Student: The target is a rhodanese domain-containing protein, with this sequence: MSYAGDLTPQDAWAKLQEGAILVDVRTEGEWAHIGIPDTKATENDPLFIQWNLAGGIPNSRFIEDLQQQAPEDDGVELVFLCRSGQRSISAAIAATQAGFTAYNVLEGFEGEPDRYGERTVNGWKNRGLPTNLGTE

The starting minibinder has this sequence: SEEMVARQRRHIRRNVRSPEALARLERKLELFAESVFESPAAEALMVRPFEARFERLAARVLERQRRAAQ

Here is the predicted structure of the unmutated complex.
């Protein structure tokens, strides 16, 4: 496995309570319009670093920004979150290749859409984990 | 990258005394070694960033170890 592992949203929450740092790799638009995780009841604030920029352009500074924002401590674990669990796999792999211990959150923040395009089944939000409204 | 991983593994096994710190550092090496890259060029681009962070982490572990021994 090219990253530390997959976590359910509930297991990710437990990791955050133990000191892991959530890294939300969605776009600024997603943070603003969909909302963000609320981690006030855990040890650390989230980091917000886009995996892709607006228009689907890869963020060529992803690792540099991560290195600047994450602590340089051998015990730090990172937990990567995206919308439905795909971009966060790519981010966890890249972070691992840069020397971080990185987990992926299964299902992401909103989960996968159903046949009607609704995201009501799985993901951080639907599993009932804390959220903040972004800038709506 | 096999050469870099082997060199770093020997260094930490020789010098890091804390079993917990050694296990965490070894896990980082193992995960890097297991990475699948799209090409040899892609792998080469990632070796330096990985090693730079790894060496900083290992140096901090060893510094804490030296201070605890004083």
């Amino acid at each position: 496995m090219s990253y530390a592992g997959d976590l359910t949203p509930q297991d990710a929450w437990a990791k955050l309570q133990e000191g892991a740092i959530l890294v939300d790799v969605r776009t600024e638009g997603e943070w603003a319009h969909i909302g963000i995780p609320d981690t006030k009841a855990t040890e650390n604030d989230p980091l917000f670093i886009q995996w892709n920029l607006a228009g689907g352009i890869p963020n060529s500074r992803f690792i540099e920004d991560l290195q600047q924002q994450a602590p340089e401590d051998d015990g730090v674990e990172l937990v990567f979150l995206c919308r439905s669990g795909q971009r966060s796999i790519s981010a966890a792999i890249a972070a691992t290749q840069a020397g971080f211990t990185a987990y992926n959150v299964l299902e992401g923040f909103e989960g996968e859409p159903d046949r009607y395009g609704e995201r009501t089944v799985n993901g951080w939000k639907n599993r009932g984990l804390p959220t903040n409204l972004g800038t709506e | 990258s096999e050469e870099m991983v082997a060199r770093q593994r020997r260094h930490i096994r020789r010098n890091v005394r804390s079993p917990e710190a050694l296990a965490r550092l070894e896990r980082k090496l193992e995960l890097f070694a297991e990475s699948v890259f799209e090409s040899p060029a892609a792998e080469a681009l990632m070796v330096r960033p990985f090693e730079a962070r790894f060496e900083r982490l290992a140096a901090r572990v060893l510094e804490r170890q030296r201070r605890a021994a004083q």

Tutor: All structures and outcomes here come from computed predictions, not from measurements.

Student: What happens in the first trial, with Arg24→Gln + Leu25→Phe + Val61→Lys in the binder?

Tutor: The variant is predicted to bind far worse than the start. On binder helix 2, Arg24 forms a salt bridge with target Asp74 and rests against Gly75, while Leu25 only grazes Asp74. Val61 meets the same aspartate from helix 3. Neutral glutamine cannot keep the salt bridge, a plausible cost, but the variant has no reliable placement and the mutations cannot be judged separately.

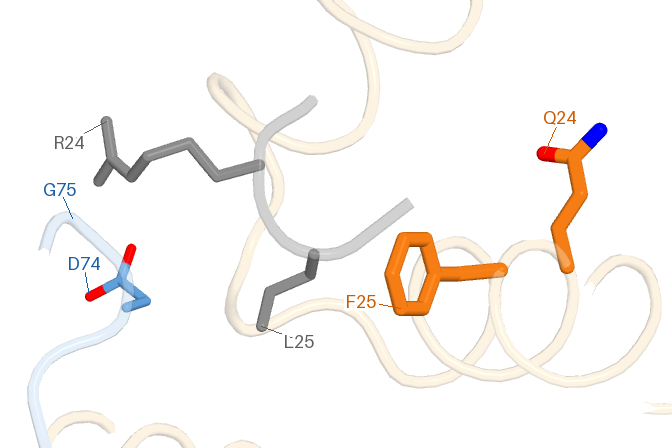
Leu25→Phe + Arg24→Gln near target Asp74 and Gly75, with old side chains gray, new ones orange and target residues blue. These views use one predicted model apiece and draw its polar contacts as dashes; some don't hold up in repeat predictions, and the text doesn't count them.

Student: How about Lys28→Tyr + Phe37→Met + Leu57→Phe, again from the start?

Tutor: These are expected to reduce affinity sharply. Binder Lys28 lies against target Asp74 and hydrogen-bonds to Thr101, Phe37 touches target Gln97, and Leu57 sits along the target's acidic loop, Glu72 to Asp74. The new contacts are uncertain. Losing a positive charge and adding rings beside that loop may both hurt.

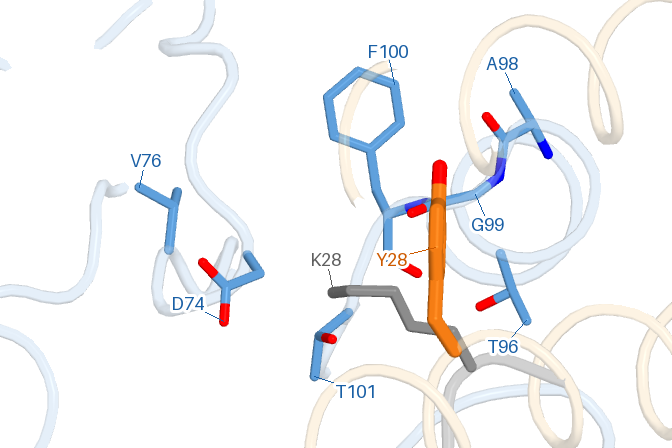
Lys28→Tyr near target Asp74, Gly99 and Thr101.

Student: What does Pro49→Leu do in helix 3?

Tutor: It is predicted to impair binding. The proline just brushes target Ala98, whereas the leucine contacts target Ile36 and Phe48, with the binder docked differently. The added hydrophobic side chain may encourage another, poorer arrangement.

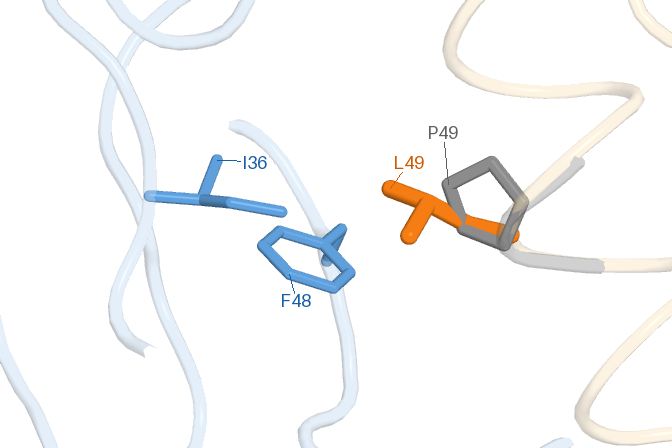
Pro49→Leu with target Ile36 and Phe48.

Student: And Arg53→Trp, a turn further along?

Tutor: That design is predicted to bind much worse. Arg53 donates a hydrogen bond to the backbone of target Pro71 and lies against Glu72, Gly99 and Phe100. With tryptophan, no convincing complex emerges. Its broad, rigid ring may not fit between target loops that accommodate a flexible arginine.

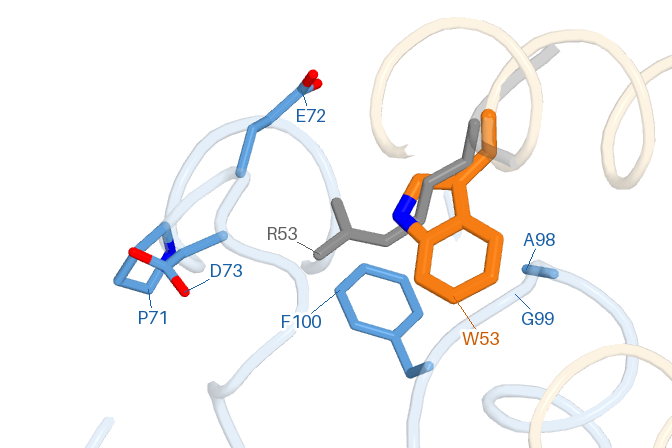
Arg53→Trp near target Pro71, Glu72, Gly99 and Phe100.

Student: How does Pro49→His fare?

Tutor: Histidine is expected to reduce affinity greatly, and the binder's position becomes uncertain. Proline's faint contact with target Ala98 hardly explains that. Since leucine also does poorly, proline may matter for its compactness or for shaping helix 3.

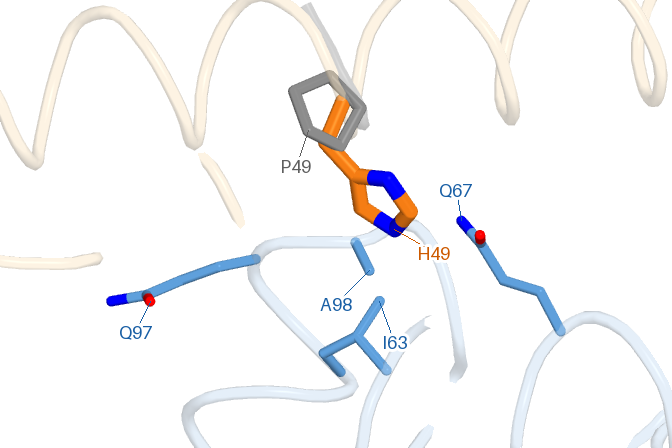
Pro49→His near target Gln67, Gln97 and Ala98.

Student: What about Glu34→Pro in helix 2?

Tutor: It is predicted to impair binding severely. Glu34 hydrogen-bonds to the backbone of target Met1, at the chain's amino terminus. Proline cannot offer that side-chain bond and may also distort the helix. Either could explain why the variant cannot be placed reliably. The start remains the best design so far.

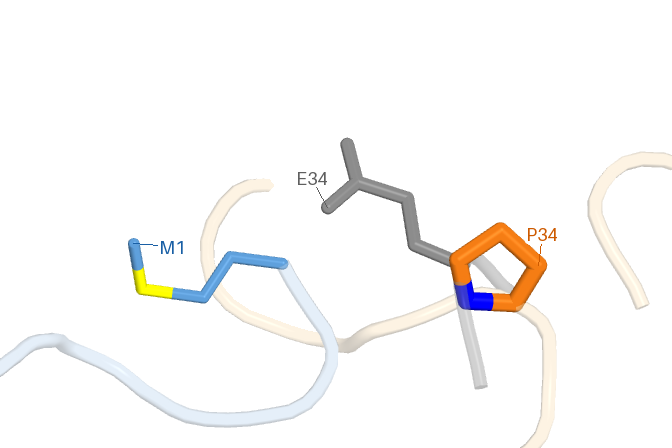
Glu34→Pro beside target Met1.

Student: What about Val36→Pro in the same helix?

Tutor: This one is predicted to bind better and becomes the best design so far. Valine only skims target Gln97, while proline settles against target Ser2 and Ile93. Binder Ser35 gains a hydrogen bond to Gln97, though binder Phe50 loses touch with that residue. Proline may adjust the end of helix 2 so that it meets the target more closely.

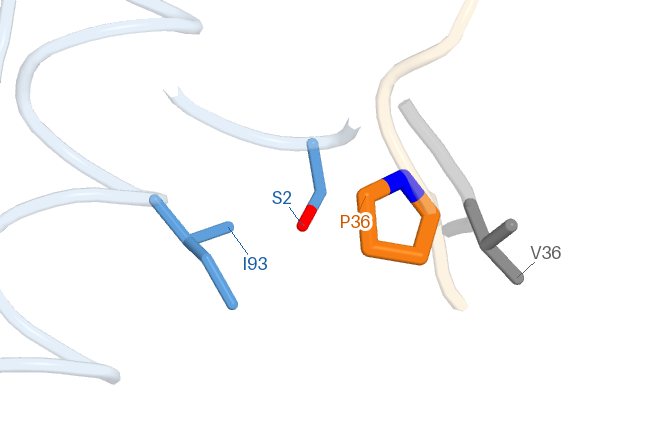
Val36→Pro with target Ser2 and Ile93.

Student: With Pro36 carried forward, what does Met46→Ala do?

Tutor: It is expected to enhance affinity, so it is kept too. Methionine, early in helix 3, leans on target Gln97, which alanine scarcely reaches. No new contact explains the gain. Perhaps the long side chain crowds this polar residue, or costs more to immobilize than its contact returns.

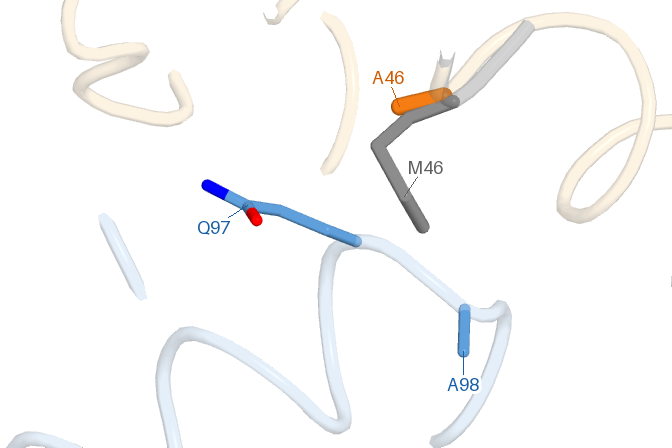
Met46→Ala near target Gln97 and Ala98.

Student: What follows from adding Arg27→Leu + Leu31→Tyr + Arg56→Tyr?

Tutor: The result is predicted to bind far worse, with no dependable docking. Binder Arg27 hydrogen-bonds to target Tyr103 and the Ala4 backbone, Leu31 nestles against target Tyr3 and Ala4, and Arg56 forms a salt bridge with target Glu72. Replacing the arginines gives up those hydrogen bonds and the charge pairing, and tyrosine may be too large at position 31. The trial cannot tell us which matters most.

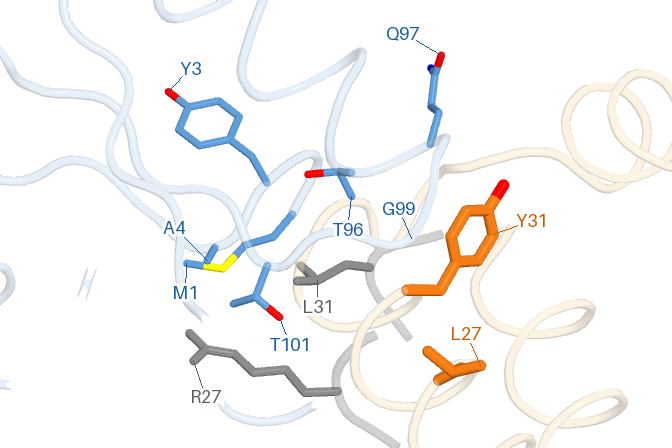
Leu31→Tyr + Arg27→Leu near target Tyr3, Ala4 and Thr96.

Student: And Phe50→Met on its own?

Tutor: That is expected to reduce affinity substantially. From helix 3, Phe50 rests on target Gly99, where the absence of a side chain lets a flat ring approach the backbone. Flexible methionine probably covers that surface less well, although the variant's structure is too uncertain to show it.

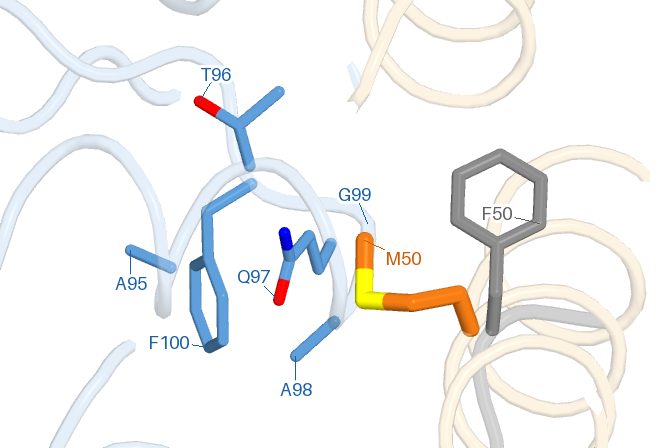
Phe50→Met near target Ala98, Gly99 and Phe100.

Student: How does Pro36→Val + Ala44→Arg + Arg53→Val compare?

Tutor: Together they are predicted to improve binding, and with Ala46 retained this is now the best design so far. The restored Val36 contacts target Gln97 in place of proline's Ser2 and Ile93. Binder Glu34 now presses against target Met1, and Ser35 against target Ser2. The Ser35 hydrogen bond to Gln97 becomes a backbone one, while binder Phe37 loses its Gln97 contact.

On helix 3, position 44 has no lasting target contact before or after. Val53 gives up arginine's bond to the target Pro71 backbone and its salt bridge with Glu72, and only brushes Gln67, Glu72, Ala98 and Gly99. Arginine is therefore dispensable in this combination. A smaller residue might let the helices seat better, but no single mutation can take the credit.

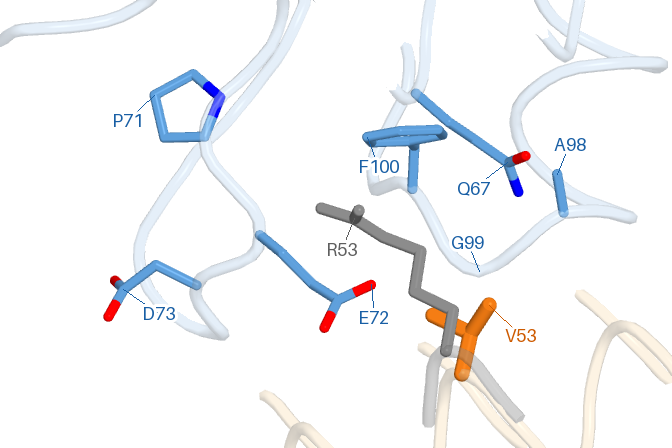
Arg53→Val near target Gln67, Pro71, Glu72 and Gly99.

Student: What does Arg60→Lys do to that design?

Tutor: It is predicted to impair binding. Both side chains reach from helix 3 to hydrogen-bond with the backbone of target Glu72, and lysine adds a salt bridge to it. Binder Ser35 also gains hydrogen bonds to target Ser2 and Gln97, and binder Glu38 meets target Met1. These contacts do not explain the decline, and Arg60 stays.

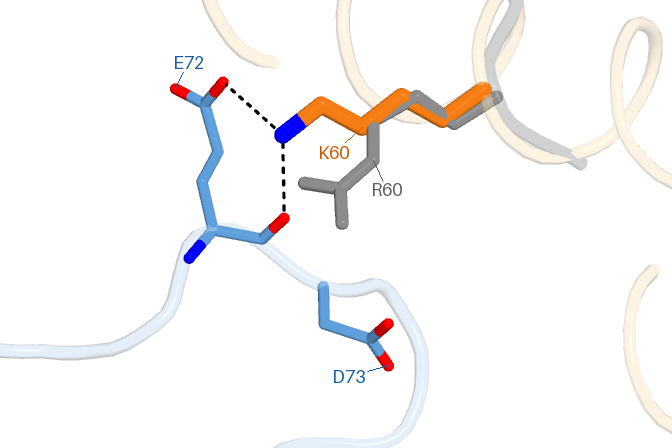
Arg60→Lys beside target Glu72 and Asp73.

Student: And Ala42→Gln, near the beginning of helix 3?

Tutor: The variant is predicted to bind much worse and has no trustworthy bound arrangement. Ala42 makes no consistent contact with the target, so the interface offers no explanation. An effect on the binder's own fold is possible.

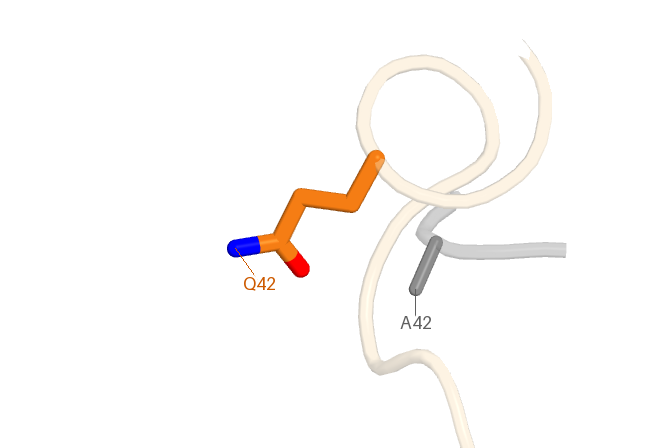
Ala42→Gln in the binder.

Student: What happens with Lys28→His?

Tutor: This is expected to reduce affinity steeply. Lys28 lies against target Asp74 and donates hydrogen bonds to Thr101 and the Gly99 backbone. Histidine's contacts cannot be assigned, but it is shorter and mostly neutral, so it probably cannot do the same work. A need for reach and charge would also fit the earlier trial containing Tyr28.

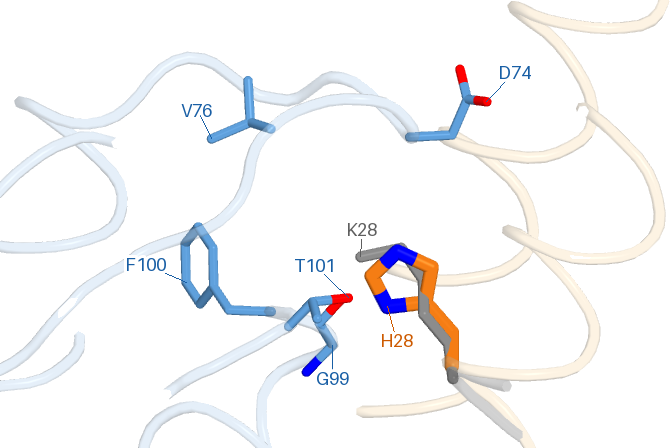
Lys28→His near target Asp74, Gly99 and Thr101.

Student: How about Leu31→Pro?

Tutor: Proline here is predicted to impair binding greatly, leaving no credible complex. Leu31 supplies hydrophobic contact with target Tyr3 and Ala4. Proline shortens that reach and removes a backbone hydrogen-bond donor within helix 2, which is probably harder to tolerate than at position 36, near the helix's end.

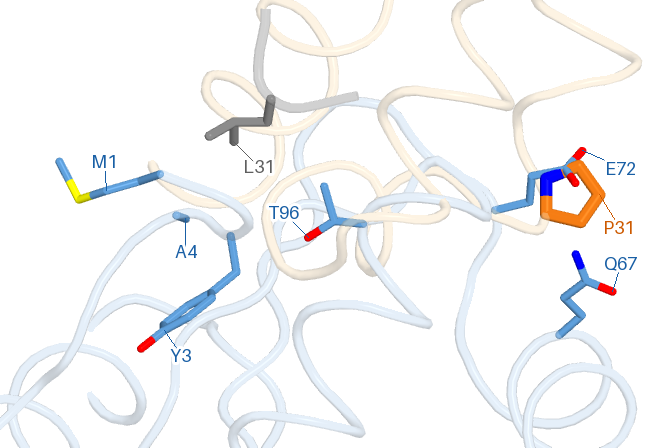
Leu31→Pro near target Tyr3 and Ala4.

Student: What comes of Glu2→Arg + Val36→Gln + Phe37→Pro?

Tutor: That design is predicted to bind worse. Position 2, in helix 1, and position 37 make no stable target contact before or after. Gln36 only grazes target Gln97, where valine sits snugly, and binder Glu34 loses its packing against target Met1. The end of helix 2 may be loosening, though the responsible mutation is not isolated.

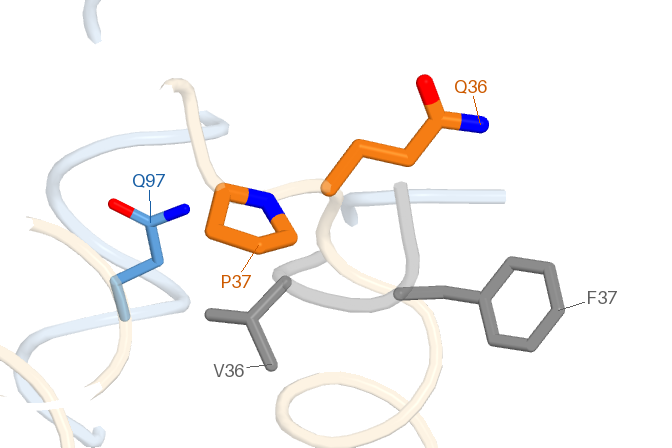
Val36→Gln + Phe37→Pro near target Gln97.

Student: And Arg24→Leu + Glu34→Leu + Val36→Gln?

Tutor: They are expected to reduce affinity by a wide margin, and the new contacts are unresolved. Leucines can preserve neither the Arg24 salt bridge to target Asp74 nor the Glu34 hydrogen bond to target Met1, and the valine against target Gln97 is replaced too. Any of these changes could contribute.

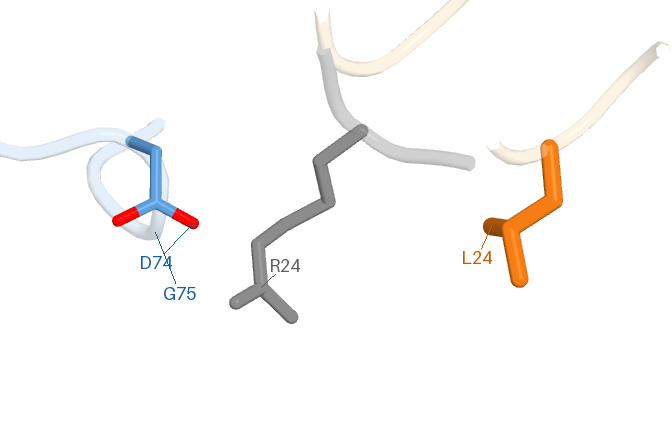
Arg24→Leu near target Asp74 and Gly75.

Student: Which design is best overall?

Tutor: The one carrying Ala44→Arg + Met46→Ala + Arg53→Val, with position 36 back at valine. It is predicted to bind far better than the start, and its interface is modelled with confidence. Its sequence is: SEEMVARQRRHIRRNVRSPEALARLERKLELFAESVFESPAAERLAVRPFEAVFERLAARVLERQRRAAQ

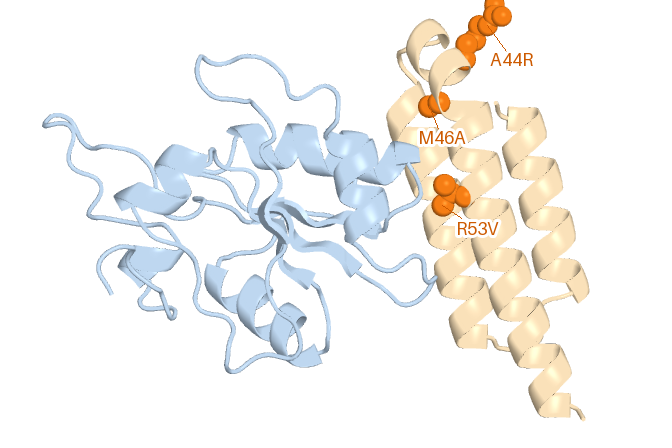
The whole final complex, with the target pale blue, the binder pale orange and the side chains from Ala44→Arg + Met46→Ala + Arg53→Val as orange spheres.

Student: What does this target want from a binder?

Tutor: The predictions favor long, positive side chains around its acidic loop. Binder Arg24 pairs with target Asp74, Arg56 with Glu72, and Arg64 with Asp73 and Asp74, while Arg60, preferred over lysine, bonds to the Glu72 backbone. Binder Leu57 and Val61 add nonpolar packing along that loop.

On the neighboring surface, they favor Lys28 reaching target Gly99 and Thr101, and an aromatic Phe50 over Gly99. Binder Arg27, Leu31 and Glu34 hold the target's amino-terminal segment through hydrogen bonds and hydrophobic contact, while Ser35 and Val36 meet target Gln97. Small residues suit binder position 46 and possibly 53. Several of these preferences rest only on modelled contacts or combined mutations.

The predictions argue against proline at binder positions 31 and 34, rings at 28, tryptophan at 53, and combinations that strip away the charges facing the acidic loop. They also favor keeping Ala42 and Pro49, even though these make little or no contact with the target.